User: Which surface of the molybdopterin synthase sulfur carrier subunit from Artemia franciscana does this nanobody cover?

Target: MNPLLYTGVMKTVKTLFFASAKQSVGLTESVISLEKDNYLGRELLDLIIQQFRELEELRPSLTLAVNEEYISLDDTLHAETIFEVAVIPPLSGG

Starting nanobody: QVQLVESGGGSVQAGGSLRLSCAASGKTFSINTMGWFRQAPGKEREGVAALWTRLGYTYYADSVKGRFTVSLDNAKNTVYLQMNSLKPEDTALYYCAAKERVATEPLKAEEYDYWGQGTQVTVSA

Here is the predicted structure of the unmutated complex.
């Protein structure tokens, strides 16, 4: 068995949840594992929701910030440069 | 390059109100976080309130929740801090701060890139 194949699966990335996303997940912070070298913003969002299925109802409205910068779903992101992802729903009226 | 100028400080009796203003100039479209901090003599600077300029989220220190409100006027590039029900413990030099990125810990001073020179607030018993 090749040890590099066994360990080459993941880069762990801190994931932060805000507002209703935090309420739905029940956590302020967690991690996700990135297996690919590159992600579209939409693929990163899909990965997060696959792990935190409570976010599915919020999916159409979520904004992501990667390394403190807002991204679009069409942005291409290099996994090795991603250290933090913030999951931010829209501000509710109240 | 962003410059910040605070105004609106002064003296007021406990229970009173003041409204601080922070006028931003320069490359203000690049600013994604704005915050208010304060420092009393002999104490460390502490976060009071902050705002994510694009998404409108606001954050408050527990000691000011329900009494202080931060808001933004995009047309004037000005952030405000409305301070109601003021207490002597609110006496401090108040600073406006700004960050180009989205501050995920918005009440921590270490997050901020630009600072104003401060405006004094004094609350007498």
């Amino acid at each position: 068995m090749n040890p590099l194949l066994y360990t080459g699966v993941m880069k762990t990335v801190k994931t932060l949840f805000f507002a209703s996303a935090k309420q739905s997940v029940g956590l302020t912070e967690s991690v996700i594992s990135l297996e690919k070298d590159n992600y579209l913003g939409r693929e990163l969002l899909d990965l997060i929701i696959q792990q935190f299925r409570e976010l599915e109802e919020l999916r159409p409205s979520l904004t992501l910030a990667v390394n403190e910068e807002y991204i679009s779903l069409d942005d291409t992101l290099h996994a090795e440069t991603i250290f933090e992802v913030a999951v931010i729903p829209p501000l509710s009226g109240g | 390059q962003v410059q910040l100028v605070e105004s609106g400080g002064g003296s007021v009796q406990a229970g009173g109100s003041l409204r601080l203003s922070c006028a931003a100039s320069g490359k203000t479209f690049s600013i994604n976080t704005m915050g208010w901090f304060r420092q009393a003599p002999g104490k460390e600077r502490e976060g009071v309130a902050a705002l994510w300029t694009r998404l409108g989220y606001t954050y408050y220190a527990d000691s000011v929740k329900g009494r202080f409100t931060v808001s933004l006027d995009n047309a004037k590039n000005t952030v405000y801090l409305q301070m109601n029900s003021l207490k002597p413990e609110d006496t401090a030099l108040y600073y406006c701060a700004a960050k180009e990125r989205v501050a995920t810990e918005p009440l921590k001073a270490e997050e901020y890139d630009y600072w104003g020179q401060g405006t004094q607030v004094t609350v007498s018993a």

Advisor: It covers a largely hydrophobic face of strands bearing target L16, F18, T63 and I88, along with neighbouring loops. One loop presents acidic E68 and E69 beside Y70, and another presents P89, P90 and L91. The binder's CDR2 takes most of the hydrophobic surface, while CDR3 meets the acidic loop. Numbering is sequential along each chain and follows no antibody scheme. Every structure and every gain, loss or tie described here is computed rather than measured.

User: What happens if the first step makes the binder replacements L55->Y and Y57->M?

Advisor: The variant is expected to be a much weaker binder. In CDR2, L55 rests against target T63, Y70 and I88, while Y57 covers target A19 and I88 through L91, hydrogen bonding to both proline backbones. Tyrosine may crowd the first site, and methionine lacks the hydroxyl, but the variant has no reliable pose to inspect. The starting sequence remains the working design.

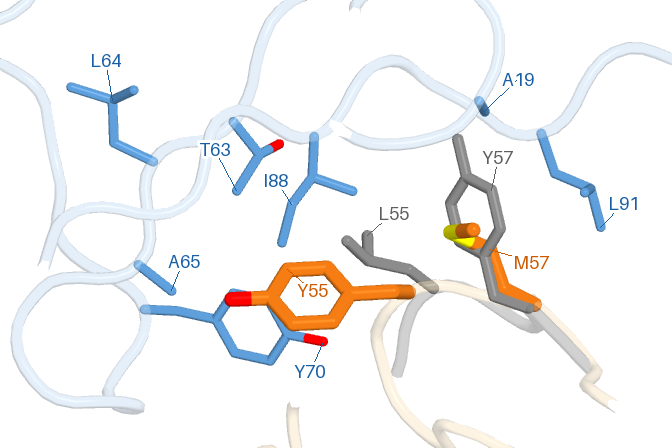
L55->Y and Y57->M are overlaid on the earlier pose, with old side chains gray, new ones orange and target residues, including Y70 and I88, blue. In every panel, a dashed line is a polar contact in that particular model; the description keeps to bonds found in a majority of the models.

User: What about W52->H, K99->G and K108->G?

Advisor: They rank far lower, and the binder's placement becomes uncertain. Binder W52 in CDR2 lies against target F18 and I88, and K99 in CDR3 forms a salt bridge with target E68. Binder K108 has no stable contact. The smaller ring and the lost charge at 99 are both plausible costs.

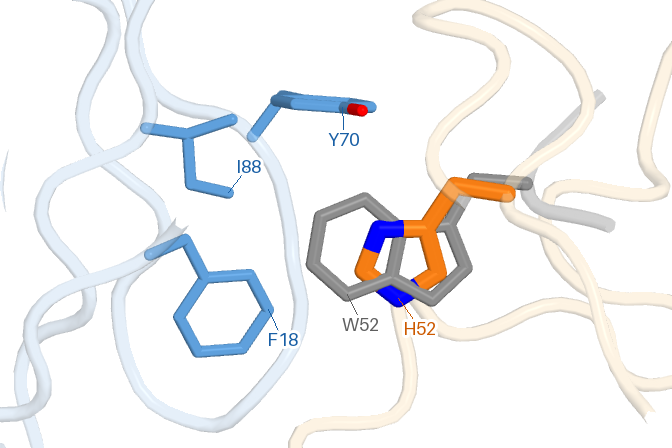
W52->H is shown beside target F18, Y70 and I88.

User: And Y59->W alone?

Advisor: It is predicted to boost binding. This CDR2 tyrosine only grazes target F18, whereas tryptophan settles against it. The added aromatic contact seems to outweigh the loss of binder Y57's hydrogen bond to target P90. W59 joins the working design.

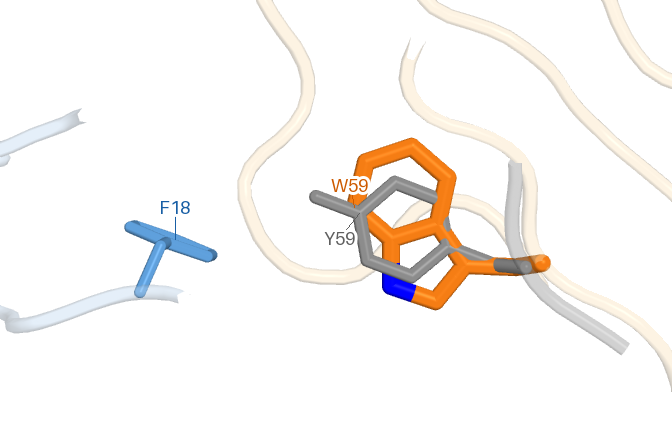
Y59->W appears next to target F18.

User: How do T53->I, R54->V and W59->Y fare?

Advisor: The calculation strongly disfavors them and gives no dependable pose. This CDR2 step undoes the gain against target F18 and shortens binder R54, which leans on target Y70. Binder T53 has no lasting contact, though isoleucine could alter the loop's shape.

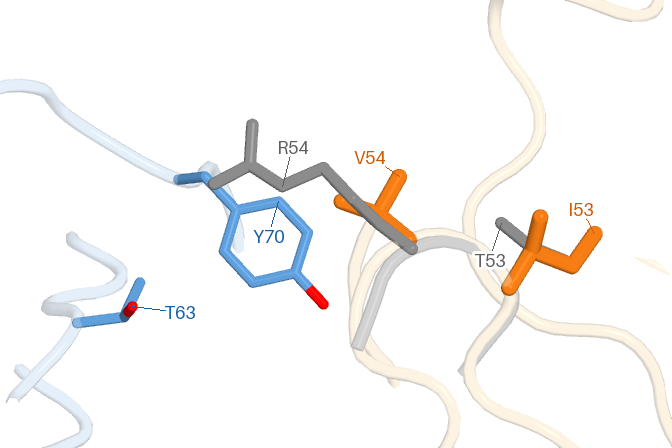
R54->V and T53->I are laid onto the earlier pose near target T63 and Y70.

User: What do Y57->H and W59->F do?

Advisor: Together they are predicted to be helpful. Binder H57 gives up target A19 but keeps I88, L91 and the hydrogen bond to the P89 backbone, while binder F59 still meets target F18. In CDR3, T104 gains packing and a hydrogen bond with target E84. The smaller rings may let the binder seat better, though neither can be credited alone. Both are carried forward.

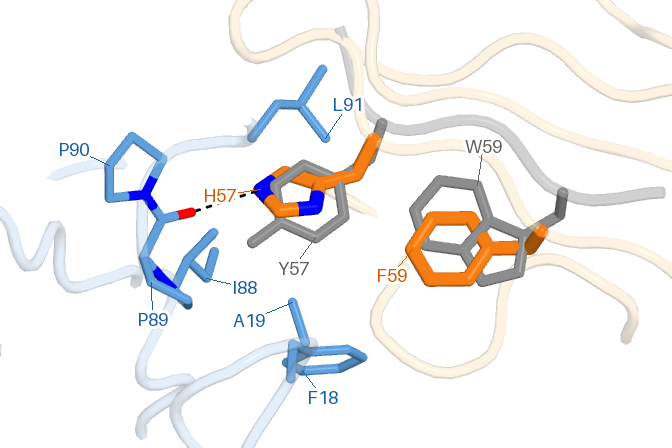
Y57->H and W59->F are shown with target F18, I88, P89 and L91.

User: What does W52->V do?

Advisor: It is predicted to diminish binding sharply, leaving no well-defined complex. Valine is hydrophobic but probably too short to span target F18 and I88 as tryptophan does. Because this replacement comes alone, it shows that binder position 52 matters in its own right.

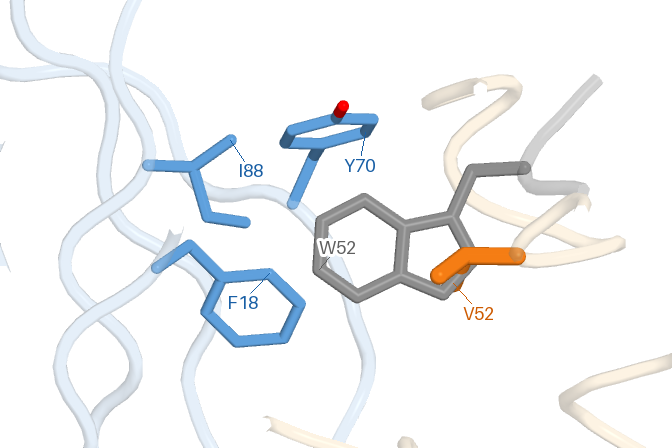
W52->V is drawn with target F18, Y70 and I88.

User: How about N32->R with L55->I?

Advisor: That pair ranks far lower, without a trustworthy pose. Binder N32 in CDR1 only brushes target Y70, and arginine adds bulk and charge there. Isoleucine branches closer to the backbone than leucine and may fit poorly among target T63, Y70 and I88. Either could be responsible.

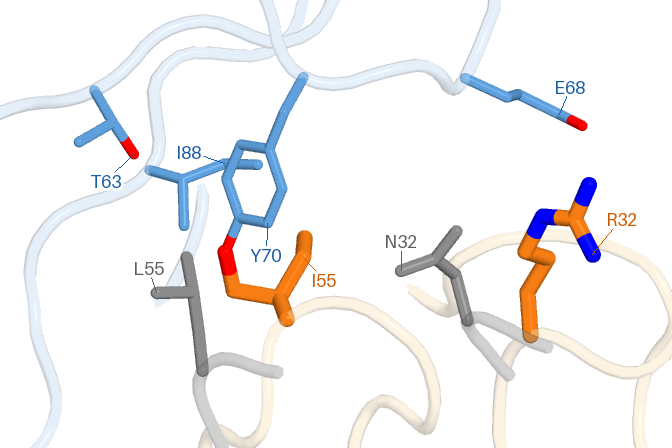
L55->I and N32->R appear with target T63, E68, Y70 and I88.

User: Suppose the step is L55->R, H57->Y and A103->G?

Advisor: It is predicted to be very harmful, and the binding geometry is unresolved. Arginine brings a charge to where leucine meets target Y70 and I88. Tyrosine at binder position 57 fits in earlier designs, so it is a less likely cause. Binder A103 in CDR3 hardly reaches target E68, but glycine could loosen that loop.

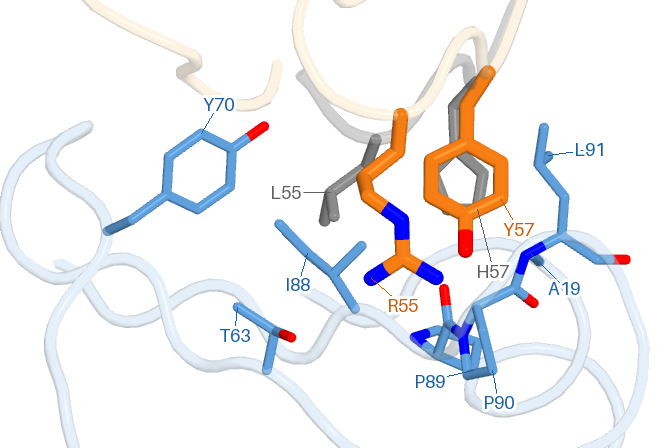
H57->Y and L55->R are superimposed on the earlier pose by target T63, Y70, I88 and L91.

User: And L55->N with H57->Y?

Advisor: This variant is expected to be a weaker binder. Binder N55 hydrogen bonds to target Y70 but loses leucine's packing against T63, Y70 and I88. Binder Y57 keeps the backbone hydrogen bond and adds packing with target A19 and P89. These gains apparently do not repay the lost hydrophobic fit, and the working design keeps L55 and H57.

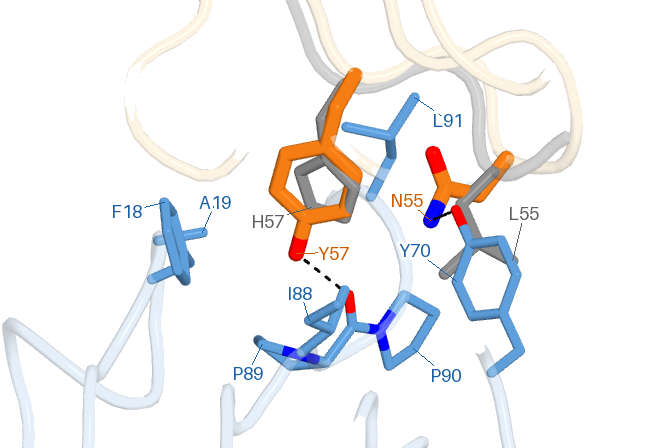
H57->Y and L55->N are shown among target A19, Y70, I88 and P89.

User: What comes of R54->L and R101->Y?

Advisor: They are heavily disfavored by the calculation, with no clear placement on the target. Binder R101 in CDR3 lies along target E68 and E69 and forms a salt bridge with E69, which neutral tyrosine cannot make. Binder R54's contact with target Y70 may suffer too.

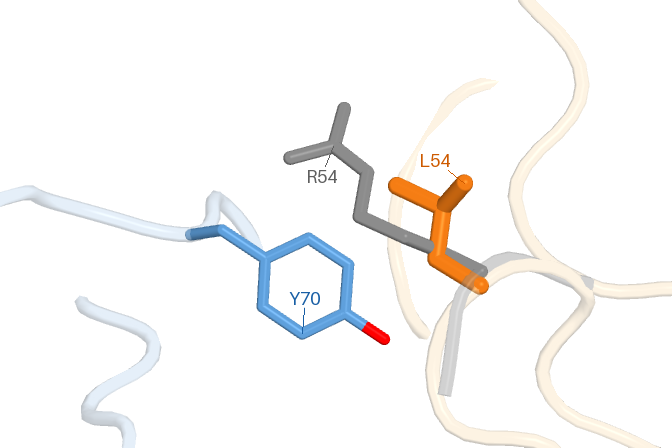
R54->L is overlaid on the earlier pose beside target Y70.

User: What about E100->N, R101->K and E111->K?

Advisor: The result is expected to be a stronger binder. Binder K101 preserves arginine's packing and the salt bridge to target E69. Replacing binder E111 removes a negative charge near target E68, although neither K111 nor N100 makes a persistent contact. A less acidic CDR3 plausibly suits this acidic loop, but the individual effects are not separated. All three enter the working design.

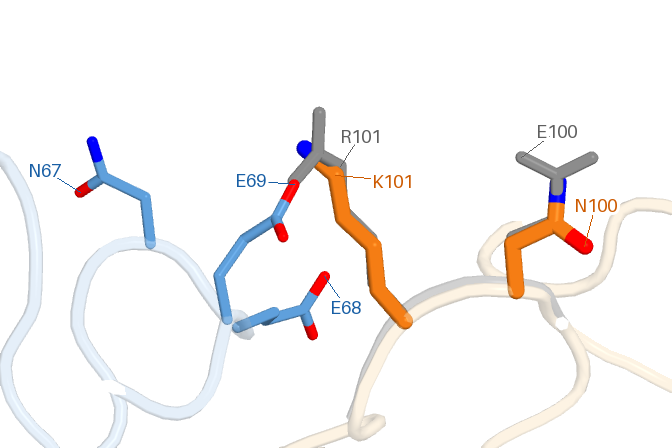
R101->K and E100->N are drawn with target N67, E68 and E69.

User: How do W52->M, K101->R and A103->N compare with that?

Advisor: They rank much lower. Binder M52 still reaches target F18 and I88, and N103, like alanine, only skims target E68. However, binder R101 lacks the salt bridge to target E69, H57 loses target I88, and T104 loses a backbone hydrogen bond to target E68. A new salt bridge from binder K111 to E68 does not compensate. Since arginine bridges to E69 in earlier designs, the combination may be shifting the interface.

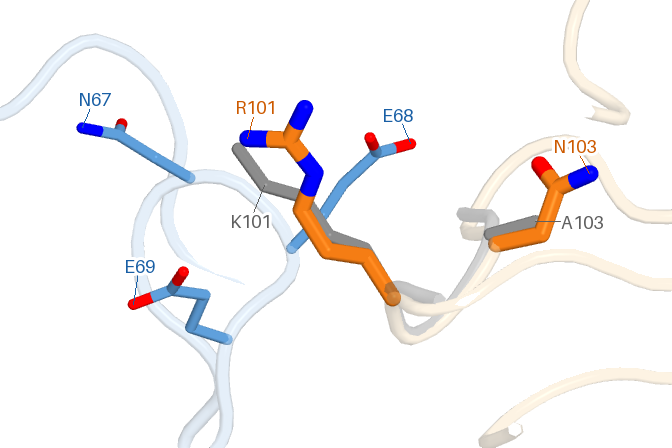
K101->R and A103->N appear near target N67, E68 and E69.

User: What is the effect of T104->R?

Advisor: It is predicted to diminish binding greatly. Binder T104 nestles against target L16, F18 and E84, with hydrogen bonds to E68 and E84. Arginine gains a salt bridge to E84 but loses F18 and the side-chain bond to E68, and it approaches the positive target K14. Binder F59 also loses target F18, and K99 loses its bridge to target E68. The site seems to need something small and polar.

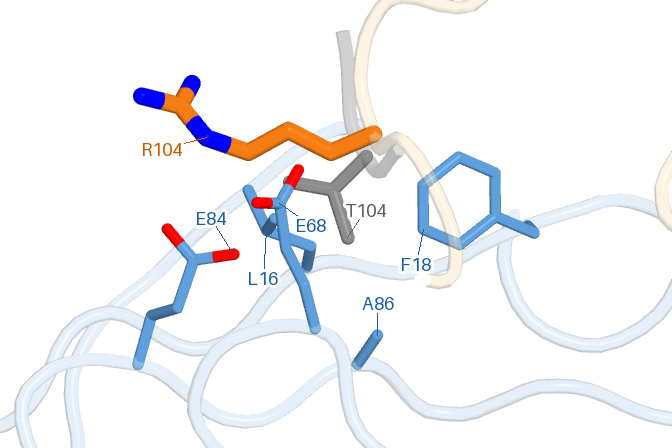
T104->R is shown with target L16, F18, E68, E84 and A86.

User: And W52->Y with R54->L?

Advisor: The pair is predicted to be harmful. Binder L54 maintains the contact with target Y70, but Y52 holds only target I88 and lets go of F18. Tyrosine's smaller ring is a likely cause, although a cost from leucine cannot be excluded.

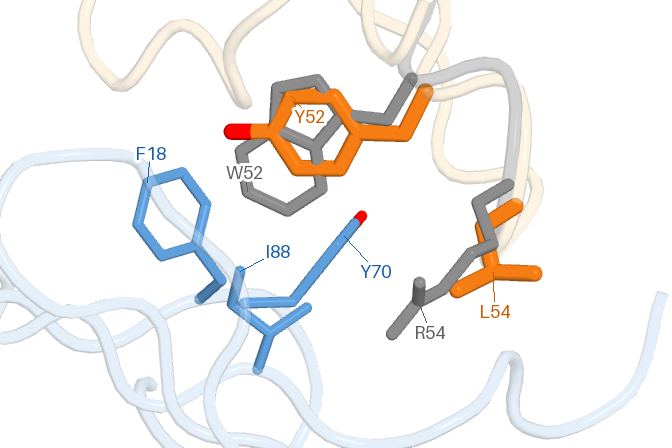
W52->Y and R54->L sit beside target F18, Y70 and I88.

User: Where does G56->K land?

Advisor: It is predicted to be harmless, ranking about level with the working design. Glycine and lysine at this CDR2 position both make only glancing contact with target L91, so the added side chain probably finds little to engage. G56 stays.

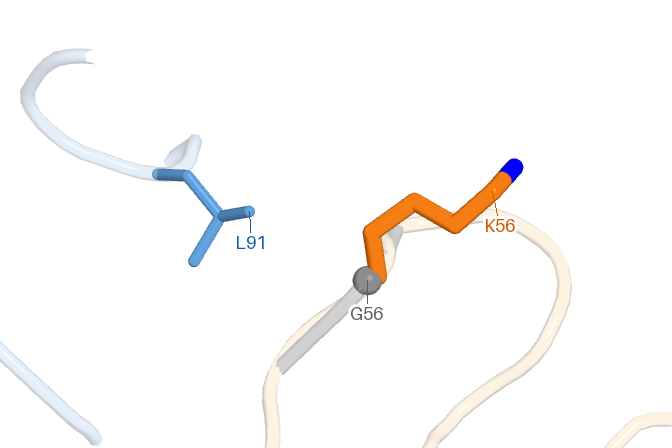
G56->K is drawn near target L91.

User: How does H57->L fare?

Advisor: It is disfavored by the calculation. Leucine retains target L91 but loses I88 and the hydrogen bond to the P89 backbone. Histidine and tyrosine both offer a flat ring with a hydrogen bond donor, which seems to suit this site better than hydrophobicity alone.

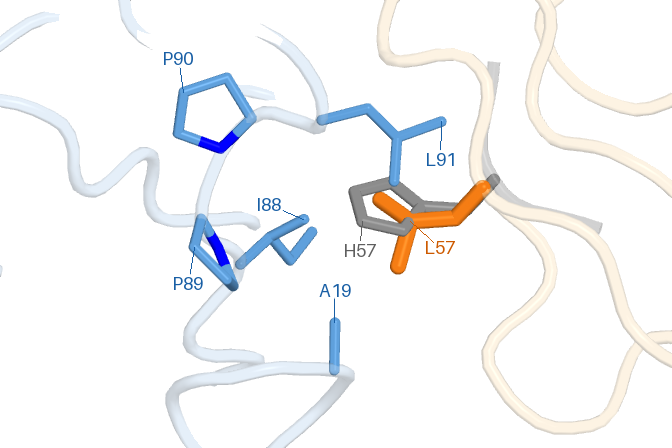
H57->L appears with target I88, P89, P90 and L91.

User: What about W52->F and H57->K?

Advisor: This variant is expected to be a far weaker binder, and it cannot be placed reliably. Phenylalanine offers less surface than tryptophan to target F18 and I88. Lysine can donate a hydrogen bond, but it substitutes a flexible, charged chain for the ring against target I88 and L91. Both may contribute.

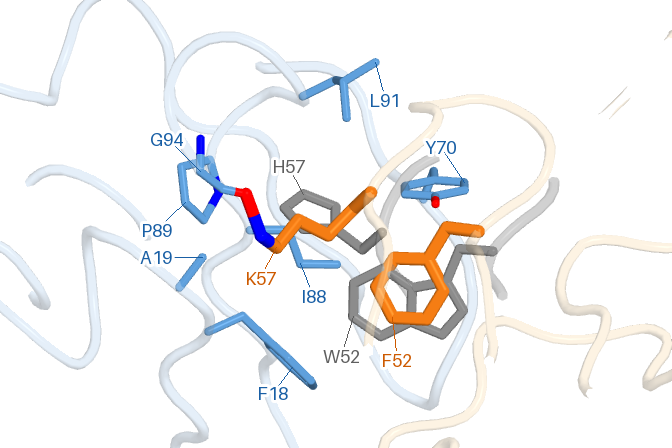
H57->K and W52->F are shown among target F18, I88, P89 and L91.

User: And L55->F, H57->N and F59->R?

Advisor: They rank far lower, with no settled pose to explain why. Phenylalanine may crowd leucine's site by target T63 and Y70, while the other replacements remove the rings lying against target I88, L91 and F18. None is kept.

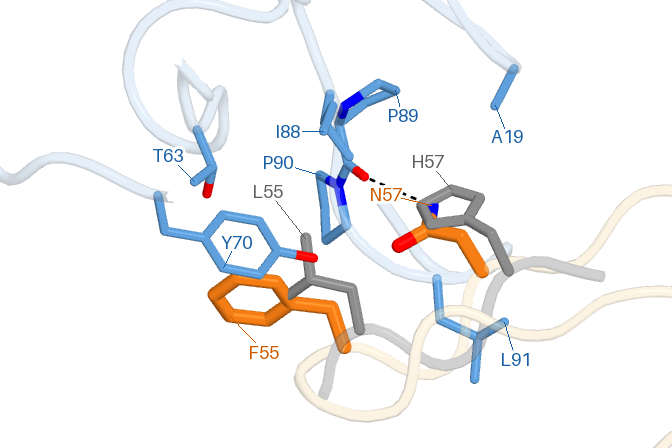
L55->F and H57->N are drawn with target T63, Y70, I88 and L91.

User: Which design comes out best overall?

Advisor: The best is this working design: QVQLVESGGGSVQAGGSLRLSCAASGKTFSINTMGWFRQAPGKEREGVAALWTRLGHTFYADSVKGRFTVSLDNAKNTVYLQMNSLKPEDTALYYCAAKNKVATEPLKAEKYDYWGQGTQVTVSA

It carries Y57->H, Y59->F, E100->N, R101->K and E111->K relative to the start. It is expected to be a much stronger binder, and its interface is modelled with confidence.

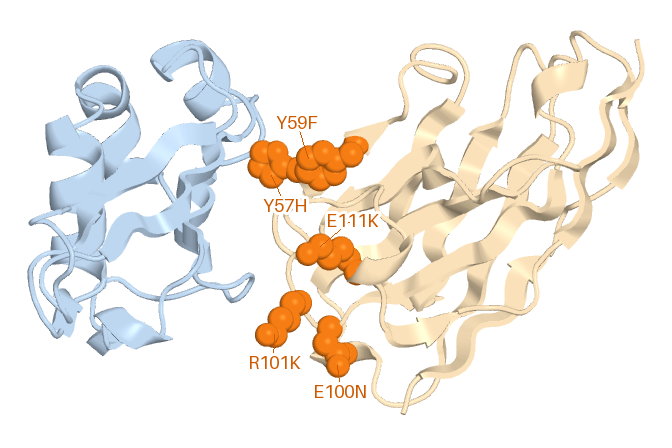
The whole final complex shows the target in pale blue and the binder in pale orange, with side chains that differ from the start as orange spheres.

User: What does this target want from a binder?

Advisor: The predictions favor a closely fitted CDR2 on the hydrophobic face. That means tryptophan at 52 across target F18 and I88, leucine at 55 among target T63, Y70 and I88, and an aromatic at 59 against target F18. Position 57 appears to need a ring that hydrogen bonds to the target P89 backbone, and histidine paired with F59 ranks best. Binder R54 rests on target Y70, though it is never varied alone.

In CDR3, they favor positive side chains at 99 and 101 facing target E68 and E69, with fewer acidic residues nearby. Binder V102, which is never replaced, pairs its backbone with target E68, and a small hydrogen bonding threonine at 104 links target E68 and E84.

They argue against shrinking W52, putting arginine at 104 or placing leucine at 57. Every step that replaces L55 also ranks lower, though always alongside other changes. A new salt bridge or hydrogen bond is not predicted to pay here when it comes at the expense of existing packing.